# Side-chain swaps in a nanobody against a helix-turn-helix XRE-family like protein

The target is a helix-turn-helix XRE-family like protein: MDQMDSIAVRIRIAMARENVSARELATRTNLSESTIYKASKEENDEKTSLKTIRLLADALNVSAKWLACLE

The starting binder is a nanobody, numbered sequentially along its chain: EVQLVESGGGLVQAGGSLRLFCAASGFLSDNYVAAWLRQAPGKRREWVALINSDGNTQYADSVKDRFTISRDNAKNTVSLQMNSLKPEDTAIYFCARFPGEPDALWGQGTQVTVSS

The predicted pose of the binder on its target:
Amino acid sequence: MDQMDSIAVRIRIAMARENVSARELATRTNLSESTIYKASKEENDEKTSLKTIRLLADALNVSAKWLACLE
Amino acid sequence: EVQLVESGGGLVQAGGSLRLFCAASGFLSDNYVAAWLRQAPGKRREWVALINSDGNTQYADSVKDRFTISRDNAKNTVSLQMNSLKPEDTAIYFCARFPGEPDALWGQGTQVTVSS
Repeated sequence: MDQMDSIAVRIRIAMARENVSARELATRTNLSESTIYKASKEENDEKTSLKTIRLLADALNVSAKWLACLE
Repeated sequence: EVQLVESGGGLVQAGGSLRLFCAASGFLSDNYVAAWLRQAPGKRREWVALINSDGNTQYADSVKDRFTISRDNAKNTVSLQMNSLKPEDTAIYFCARFPGEPDALWGQGTQVTVSS
């Protein structure tokens, strides 16, 4: 099974499964909406910090490994 | 084993329309996120559109207002209506379904070519 190797795409998928907005996700993570918006763009995949990935994974009920494209 | 099969690709002139379909080859529950992605020659794969189980949609800025993703749970299909096509829309289009982590289902892709 082929899969998308993009952190940004996985963030968008996880947000869609949880049916959560960037505003709600910002509240859950204590990140800014701007940080979440940037992380959701594929052009920023290499710039998204591991701390941001872990916070988003916890809030979106997915593993950090999956969100980081490590599984 | 369930597989996704894309159809509807082909050659179309700029300004034209195509409708892509994605069907599952076996039983799959309706609880999934579906997406279309595309990959042009020499470029990274990019997401195009997604739709969740509630029918909420999101689109890449490059296709917003031209493409429409939809799903038909009774027929177990997901489709992509592509209007006002441009040469830069030329790509292999892939459907994907995300019924739960970590499992994703992918199609093999269908070629869309937009000539000027």

All structures and changes in binding described here come from computation, and none is confirmed by measurement.

## Round 1: phenylalanine 98 to leucine

In the binder's CDR3 loop, Phe98 rests against the target's Ile13 and hydrogen-bonds through its backbone to target Arg17. After the swap to leucine, the predicted interface is less stable, and the starting binder remains the working design.

The variant has no reliable bound arrangement. Leucine is also hydrophobic, so the loss suggests that the ring's size or flat shape matters.

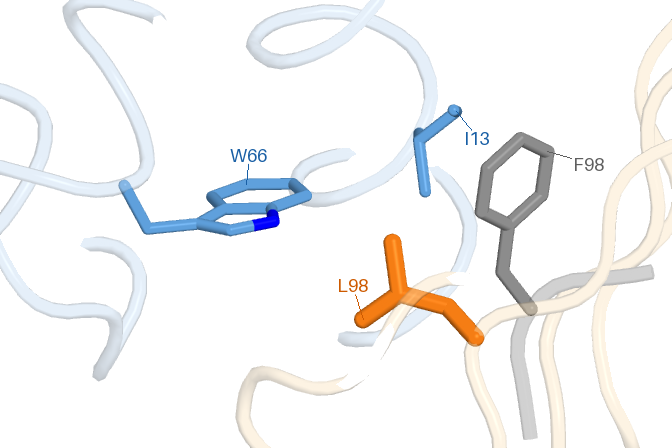
Phenylalanine 98 to leucine beside target Ile13 and Trp66, with the old side chain gray, the new one orange and target residues blue. Dashes in these pictures mark polar contacts in a single prediction; the text goes by what most predictions agree on, which may be fewer bonds.

## Round 2: phenylalanine 98 to arginine, glutamate 101 to leucine

Arginine replaces the ring beside target Ile13, while leucine replaces CDR3's Glu101, which touches target Val62 and hydrogen-bonds to the backbone of target Ser63. This variant is predicted to lose affinity and is set aside.

Its contacts are uncertain. A charge probably sits poorly against isoleucine, and leucine cannot make glutamate's hydrogen bond, so either swap could be responsible.

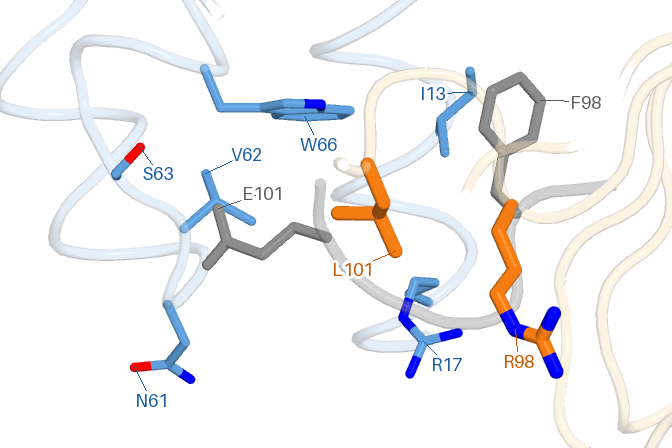
Phenylalanine 98 to arginine and glutamate 101 to leucine, overlaid on the earlier pose near target Ile13, Arg17, Val62 and Ser63.

## Round 3: asparagine 52 to threonine, proline 99 to alanine

The binder's Asn52, in CDR2, touches target Ala16 and hydrogen-bonds to its backbone. In CDR3, the backbone of Pro99 bonds to target Arg17. With threonine and alanine in their places, the modelled complex weakens, and neither is kept.

No clear binding geometry emerges. Threonine may be too short to preserve the hydrogen bond, or removing proline may loosen the loop.

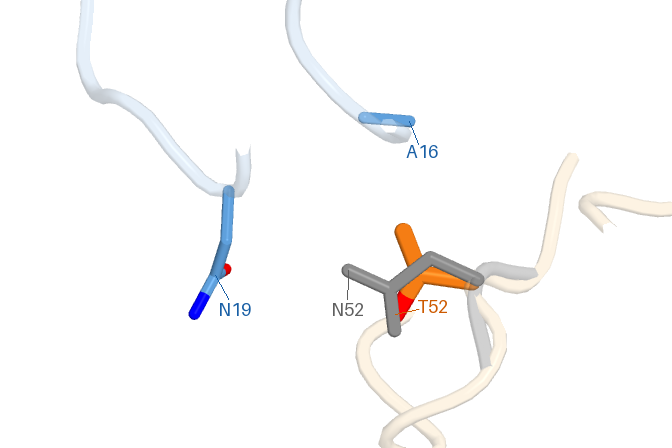
Asparagine 52 to threonine, overlaid on the earlier pose near target Ala16 and Asn19.

## Round 4: asparagine 52 to glutamate, leucine 105 to arginine

Binder Asn52, the partner of target Ala16, becomes glutamate, and CDR3's Leu105, which has no lasting target contact, becomes arginine. The resulting interface is expected to be less stable, so the working design stands.

The variant cannot be placed with confidence. Glutamate cannot donate a hydrogen bond to a backbone carbonyl as asparagine can, which may contribute, although the arginine's effect is not separated.

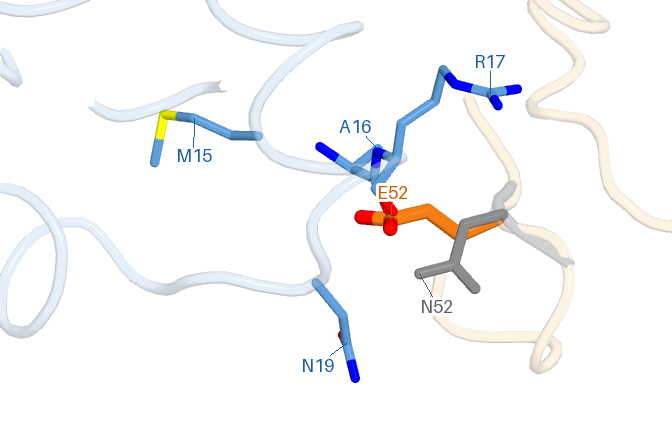
Asparagine 52 to glutamate, overlaid on the earlier pose near target Met15, Ala16, Arg17 and Asn19.

## Round 5: asparagine 52 to tryptophan, proline 99 to aspartate

These swaps replace the binder residues that hydrogen-bond to target Ala16 and Arg17, respectively. The variant loses computed affinity and is dropped.

How it would sit on the target is unclear. Tryptophan may be too bulky for such a close approach to the helix, and aspartate gives up proline's restraint on the backbone.

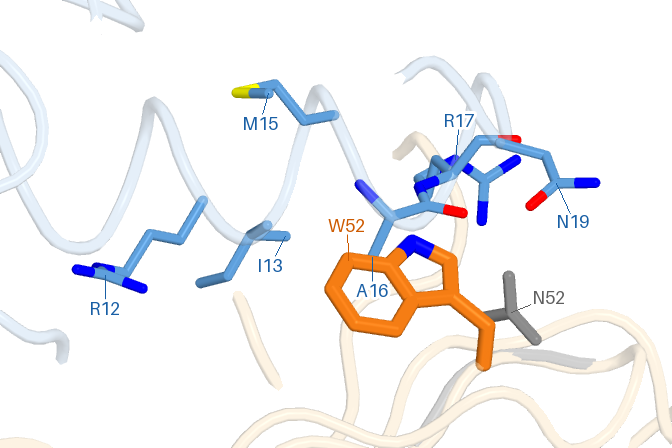
Asparagine 52 to tryptophan, overlaid on the earlier pose near target Arg12, Ala16, Arg17 and Asn19.

## Round 6: asparagine 31 to aspartate, leucine 50 to arginine

Asn31 in the binder's CDR1 only grazes target Arg17, whereas Leu50 in CDR2 lies against target Arg12. Owing to the two swaps, the complex is predicted to weaken, and both are discarded.

No dependable structure results. Repulsion between the new arginine and target Arg12 is a reasonable guess, though the aspartate may share responsibility.

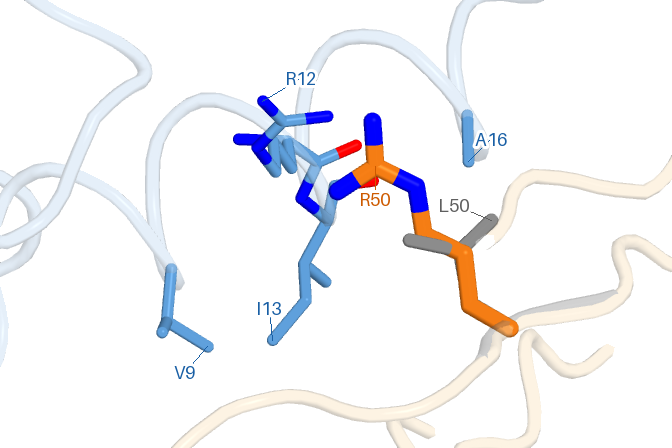
Leucine 50 to arginine, overlaid on the earlier pose near target Val9, Arg12, Ile13 and Ala16.

## Round 7: glutamine 58 to lysine

The binder's Gln58, in CDR2, hydrogen-bonds to target Arg12. With lysine there, the modelled interface is less stable, so glutamine stays.

The new contacts cannot be assigned. Glutamine's neutral amide both accepts and donates hydrogen bonds, whereas lysine only donates and brings a positive charge that probably suits a neighboring arginine poorly.

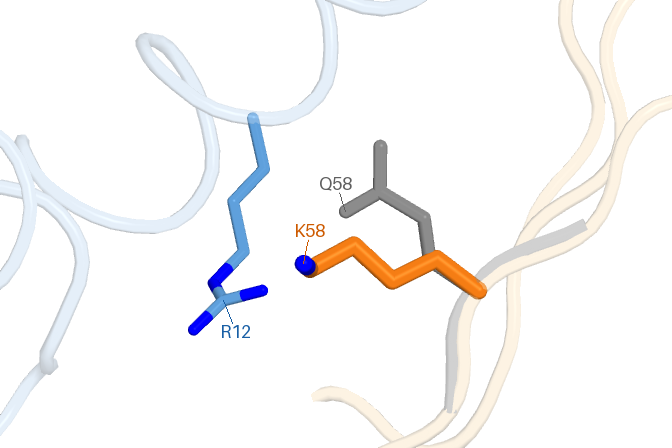
Glutamine 58 to lysine, overlaid on the earlier pose near target Arg12.

## Round 8: tyrosine 32 to tryptophan, phenylalanine 98 to methionine

Binder Tyr32, in CDR1, brushes target Arg17, and binder Phe98 covers target Ile13. The variant carrying tryptophan and methionine is expected to lose affinity and is not retained.

Its placement is unresolved. The result fits a preference for an aromatic ring at position 98, but the larger side chain at 32 could also interfere.

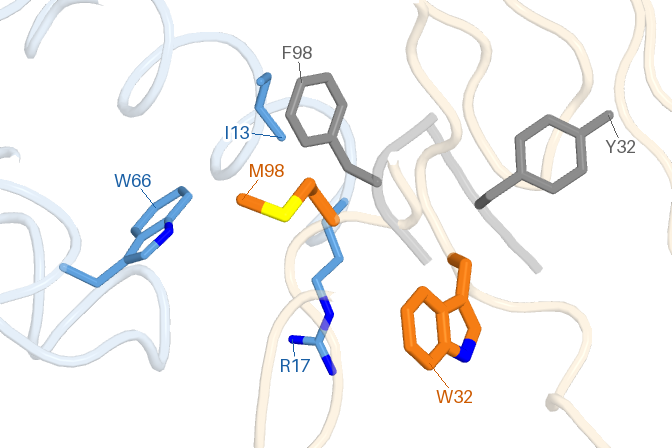
Tyrosine 32 to tryptophan and phenylalanine 98 to methionine, with target Ile13, Arg17 and Trp66.

## Round 9: valine 33 to phenylalanine, leucine 50 to proline

Val33 in the binder's CDR1 nestles against target Ala16 and Arg17, while binder Leu50 meets target Arg12. With both swapped, the computed complex weakens, leaving the starting sequence as the working design.

There is no trustworthy pose to inspect. Phenylalanine may crowd the helix, and proline, which lacks a backbone amide hydrogen, may disturb the binder's strand.

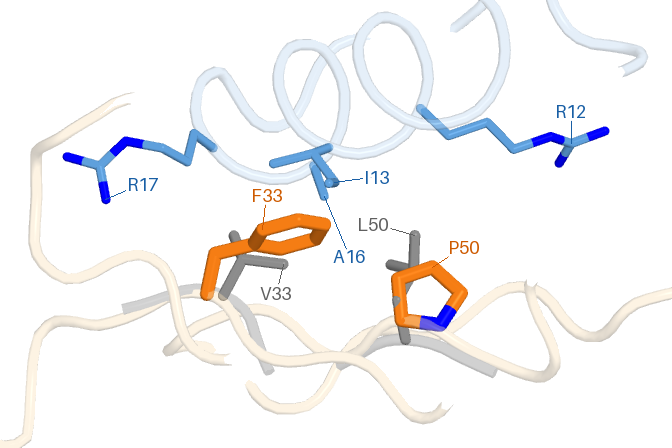
Valine 33 to phenylalanine and leucine 50 to proline, overlaid on the earlier pose near target Arg12, Ile13, Ala16 and Arg17.

## Round 10: glycine 100 to valine, aspartate 103 to proline

Both positions lie in the binder's CDR3, where Gly100 skims target Arg17 and Asp103 makes no consistent contact. After the swaps, the interface is predicted to be more stable, and both enter the working design.

The contacts do not explain the gain. Val100 still only skims Arg17, and Pro103 finds no steady partner. Binder Glu101 even loses its contacts with target Val62 and Ser63, and binder Asn52 its packing against target Ala16. Both new residues restrict backbone motion, so either may help hold the loop in a useful shape.

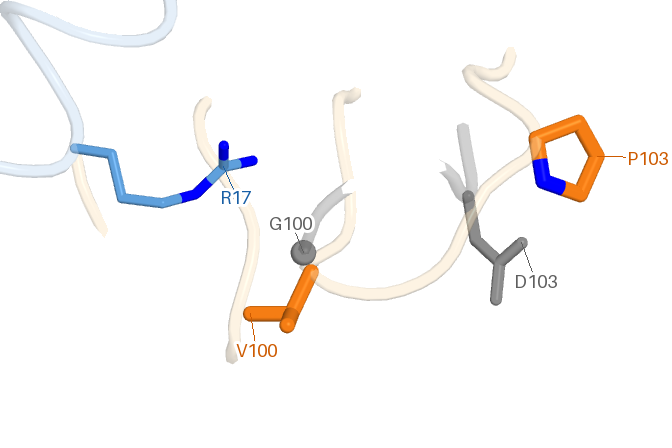
Glycine 100 to valine and aspartate 103 to proline, with target Arg17.

## Round 11: glutamine 58 to glutamate

In the working design, binder Gln58 now touches target Ala16 and hydrogen-bonds to the backbone of target Val20. The glutamate variant loses predicted affinity and is rejected.

It has no well-defined bound position. Glutamate keeps glutamine's shape but cannot donate to a backbone carbonyl. Together with the lysine result, this suggests that the site prefers a neutral amide to either charge.

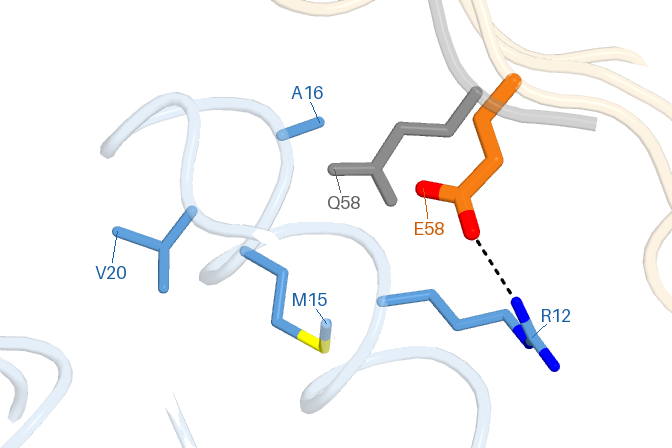
Glutamine 58 to glutamate, with target Arg12, Met15, Ala16 and Val20.

## Round 12: phenylalanine 98 to tyrosine, proline 102 to glutamate

Binder Phe98 still lies on target Ile13, with its backbone bonded to target Arg17. Pro102, farther along CDR3, has no steady partner. Owing to these swaps, the modelled complex strengthens greatly, and both are carried forward.

Tyr98 keeps the old contacts, adds a hydrogen bond to target Asp5 and packs against target Trp66. Glu102 makes no lasting contact. In the binder's framework, Arg44 gains packing and Trp47 a backbone hydrogen bond, both with target Glu42. Tyrosine is the likelier contributor, since its hydroxyl can donate to a carboxylate while its ring covers nonpolar surface, but the paired swap leaves this unproven.

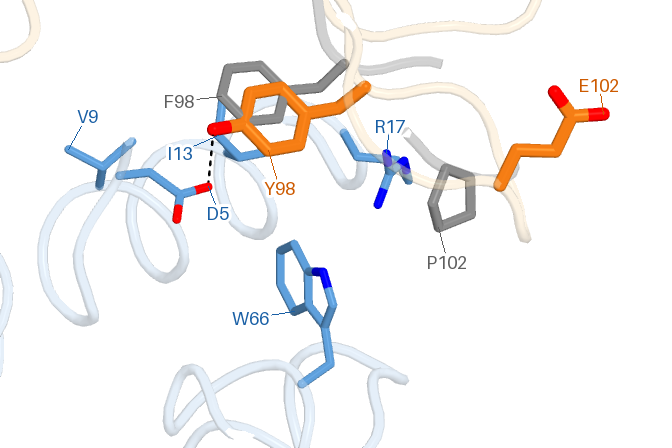
Phenylalanine 98 to tyrosine and proline 102 to glutamate, with target Asp5, Val9, Ile13, Arg17 and Trp66.

## Round 13: tyrosine 98 to phenylalanine, valine 100 to glycine

Two binder residues return to their starting identities: Tyr98, which contacts target Asp5, Ile13, Arg17 and Trp66, and Val100, which grazes Arg17. The computed interface is far less stable, so tyrosine and valine stay.

Phe98 touches Asp5 and Ile13 but lacks the hydrogen bonds to Asp5 and Arg17. The binder's framework loses hydrogen bonds to target Glu42 and a salt bridge to target Glu46, although binder Glu101 regains target Val62 and Ser63. The missing hydroxyl probably matters, and glycine's flexibility may add to the cost.

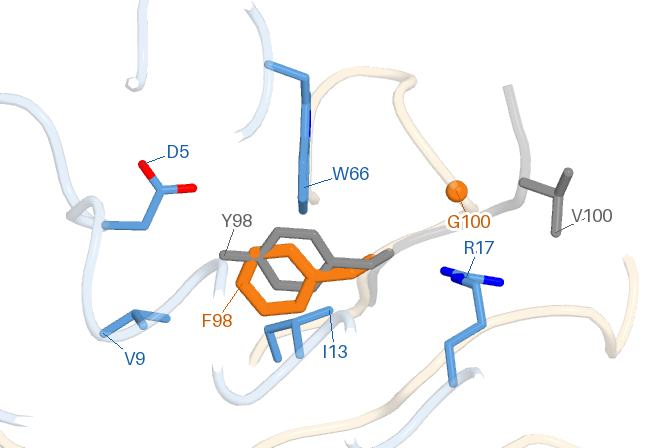
Tyrosine 98 to phenylalanine and valine 100 to glycine, with target Asp5, Ile13, Arg17 and Trp66.

## Round 14: proline 99 to arginine, valine 100 to methionine

In the working design, these CDR3 neighbors make only glancing contact with target Arg17. The variant is predicted to suffer a large loss of affinity and is set aside.

Met100 does lie against Arg17, while Arg99 finds no steady partner. Binder Tyr98 gains packing with target Asp5 but loses its backbone bond to Arg17. The links from binder Gln58 to target Val20 and from binder Arg44 to target Glu46 also disappear. The original pair may therefore serve mainly to shape the loop.

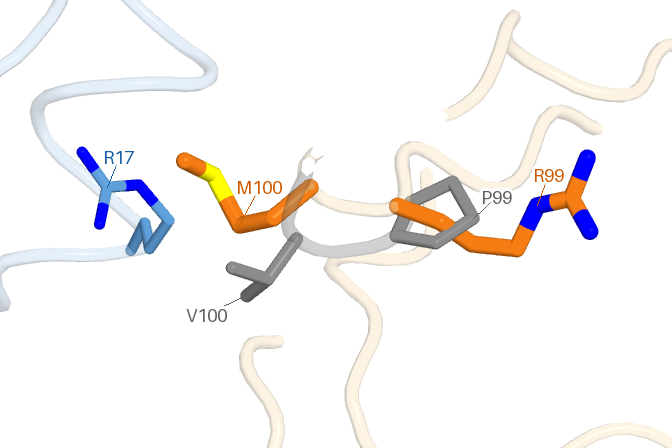
Proline 99 to arginine and valine 100 to methionine, with target Arg17.

## Round 15: alanine 35 to proline, valine 100 to isoleucine

Ala35 in the binder's CDR1 scarcely reaches target Ile13, and binder Val100 is similarly marginal at target Arg17. With proline and isoleucine, the complex is expected to weaken, so neither is adopted.

Pro35 now presses against Ile13, while Ile100 remains peripheral. Binder Arg45 gains a salt bridge to target Glu42, but binder Arg44 and Trp47 lose contacts with that residue, and binder Leu37 leaves target Val9. Proline may distort its strand and shift the adjoining framework, though isoleucine's part is unknown.

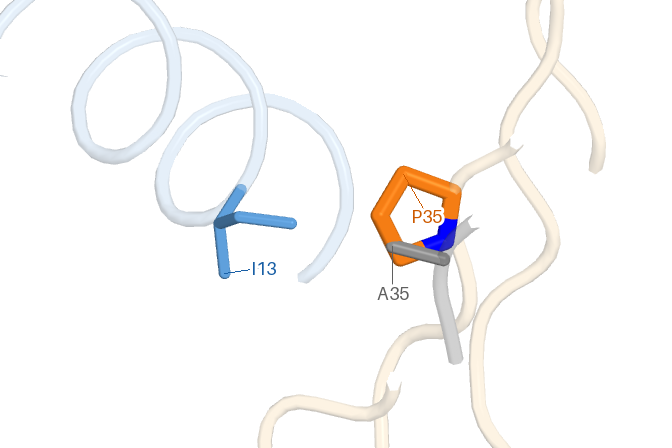
Alanine 35 to proline, with target Ile13.

## Round 16: tyrosine 98 to aspartate

Binder Tyr98 packs against target Ile13 and Trp66 and hydrogen-bonds to target Asp5 and Arg17. After the swap to aspartate, the predicted interface is much less stable, and tyrosine is retained.

No convincing bound structure emerges. Aspartate probably leaves the nonpolar patch uncovered, and its charge may repel Asp5.

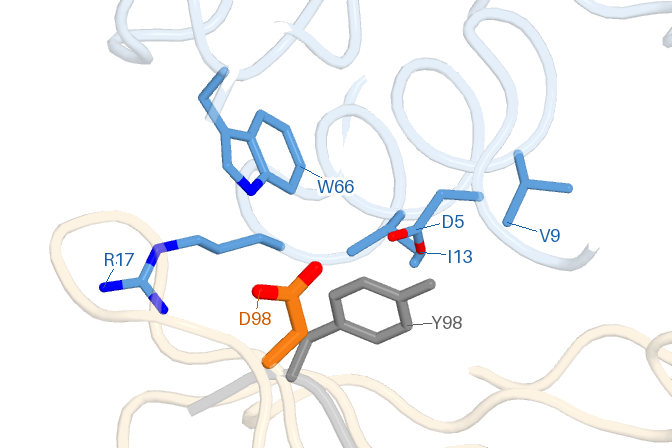
Tyrosine 98 to aspartate, with target Asp5, Val9, Ile13, Arg17 and Trp66.

## Round 17: tyrosine 98 to glycine

This swap removes the binder side chain that reaches target Asp5, Ile13 and Trp66. The glycine variant's computed affinity falls sharply, and the working design is unchanged.

Its orientation on the target is uncertain. Since glycine adds no charge, losing the tyrosine side chain appears costly in itself, perhaps compounded by a looser backbone.

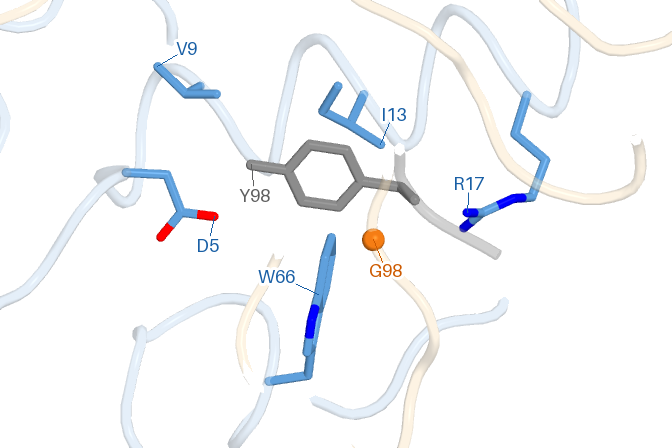
Tyrosine 98 to glycine, overlaid on the earlier pose near target Asp5, Ile13, Arg17 and Trp66.

## Round 18: valine 33 to tryptophan, proline 99 to leucine

Binder Val33 now fits against target Ile13, Ala16 and Arg17, and binder Pro99 lightly touches Arg17. Owing to the two swaps, the modelled complex weakens severely, and both are discarded.

The new contacts are undetermined. As in round 9, a large ring at position 33 may overfill a space suited to valine, but each of these rounds includes a second swap that could alter the backbone.

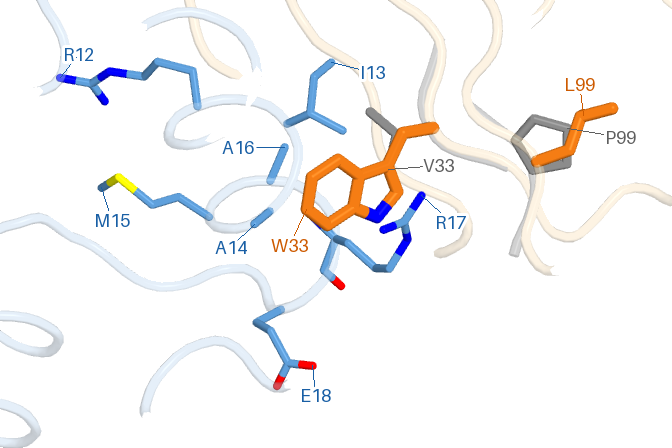
Valine 33 to tryptophan and proline 99 to leucine, overlaid on the earlier pose near target Ile13, Ala16 and Arg17.

## Round 19: leucine 50 to methionine

Leu50, in the binder's CDR2, now lies across target Arg12, Ile13 and Ala16. The methionine variant is predicted to gain affinity and becomes the working design.

Met50 touches the same residues. Binder Asn52 and Gln58 gain hydrogen bonds to the backbones of target Arg17 and Met15, respectively, and binder Arg45 forms a salt bridge with target Glu42. In exchange, binder Leu37 leaves target Val9, and binder Arg44 loses its packing with Glu42 and its salt bridge to target Glu46. Flexible, unbranched methionine may let CDR2 settle more closely against the helix.

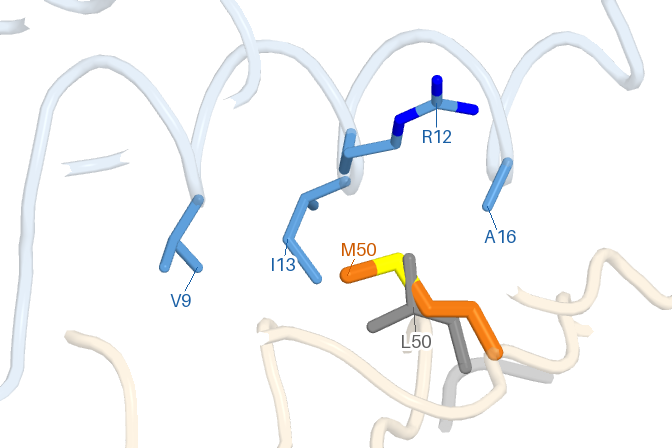
Leucine 50 to methionine, with target Val9, Arg12, Ile13 and Ala16.

## The resulting design

The best design overall is: EVQLVESGGGLVQAGGSLRLFCAASGFLSDNYVAAWLRQAPGKRREWVAMINSDGNTQYADSVKDRFTISRDNAKNTVSLQMNSLKPEDTAIYFCARYPVEEPALWGQGTQVTVSS

It combines leucine 50 to methionine, phenylalanine 98 to tyrosine, glycine 100 to valine, proline 102 to glutamate and aspartate 103 to proline. It is predicted to bind far better than the starting nanobody, with a confidently modelled interface.

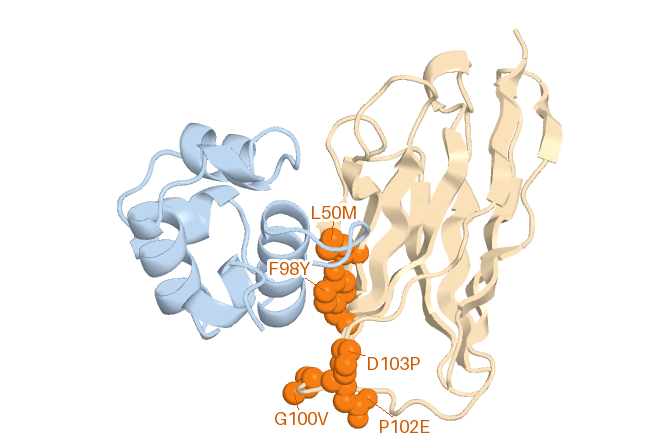
The whole final complex, with the target pale blue, the binder pale orange and side chains that differ from the start as orange spheres.

## What this target wants from a binder

The predictions favor a binder that covers the target's helix face at Val9, Arg12, Ile13, Ala16 and Arg17 and forms hydrogen bonds around its edges. The clearest preference is for tyrosine at binder position 98, which packs against target Val9, Ile13 and Trp66 and bonds to target Asp5. Alongside it, they favor compact valine at 33, flexible, nonpolar methionine at 50, and neutral amides at 52 and 58, which meet the target's backbone where the helix ends.

Within CDR3, the favored designs have proline at 99, valine at 100 and proline at 103, probably for loop shape, since these make little direct contact. The binder's framework also takes part in the modelled interface, although no swap tests those contacts: Arg45 pairs with target Glu42, Trp47 lies on target Arg12, and Phe94 and Trp106 cover target Met4.

The predictions disfavor nonaromatic residues at binder position 98 and either charge at 58. Less certainly, because the evidence comes from paired swaps, they disfavor large rings at 33, proline at 35 or 50, arginine at 50, and replacement of Asn52 or Pro99. They also discourage gaining a local contact at the expense of the hydrogen bonds that appear to position the binder.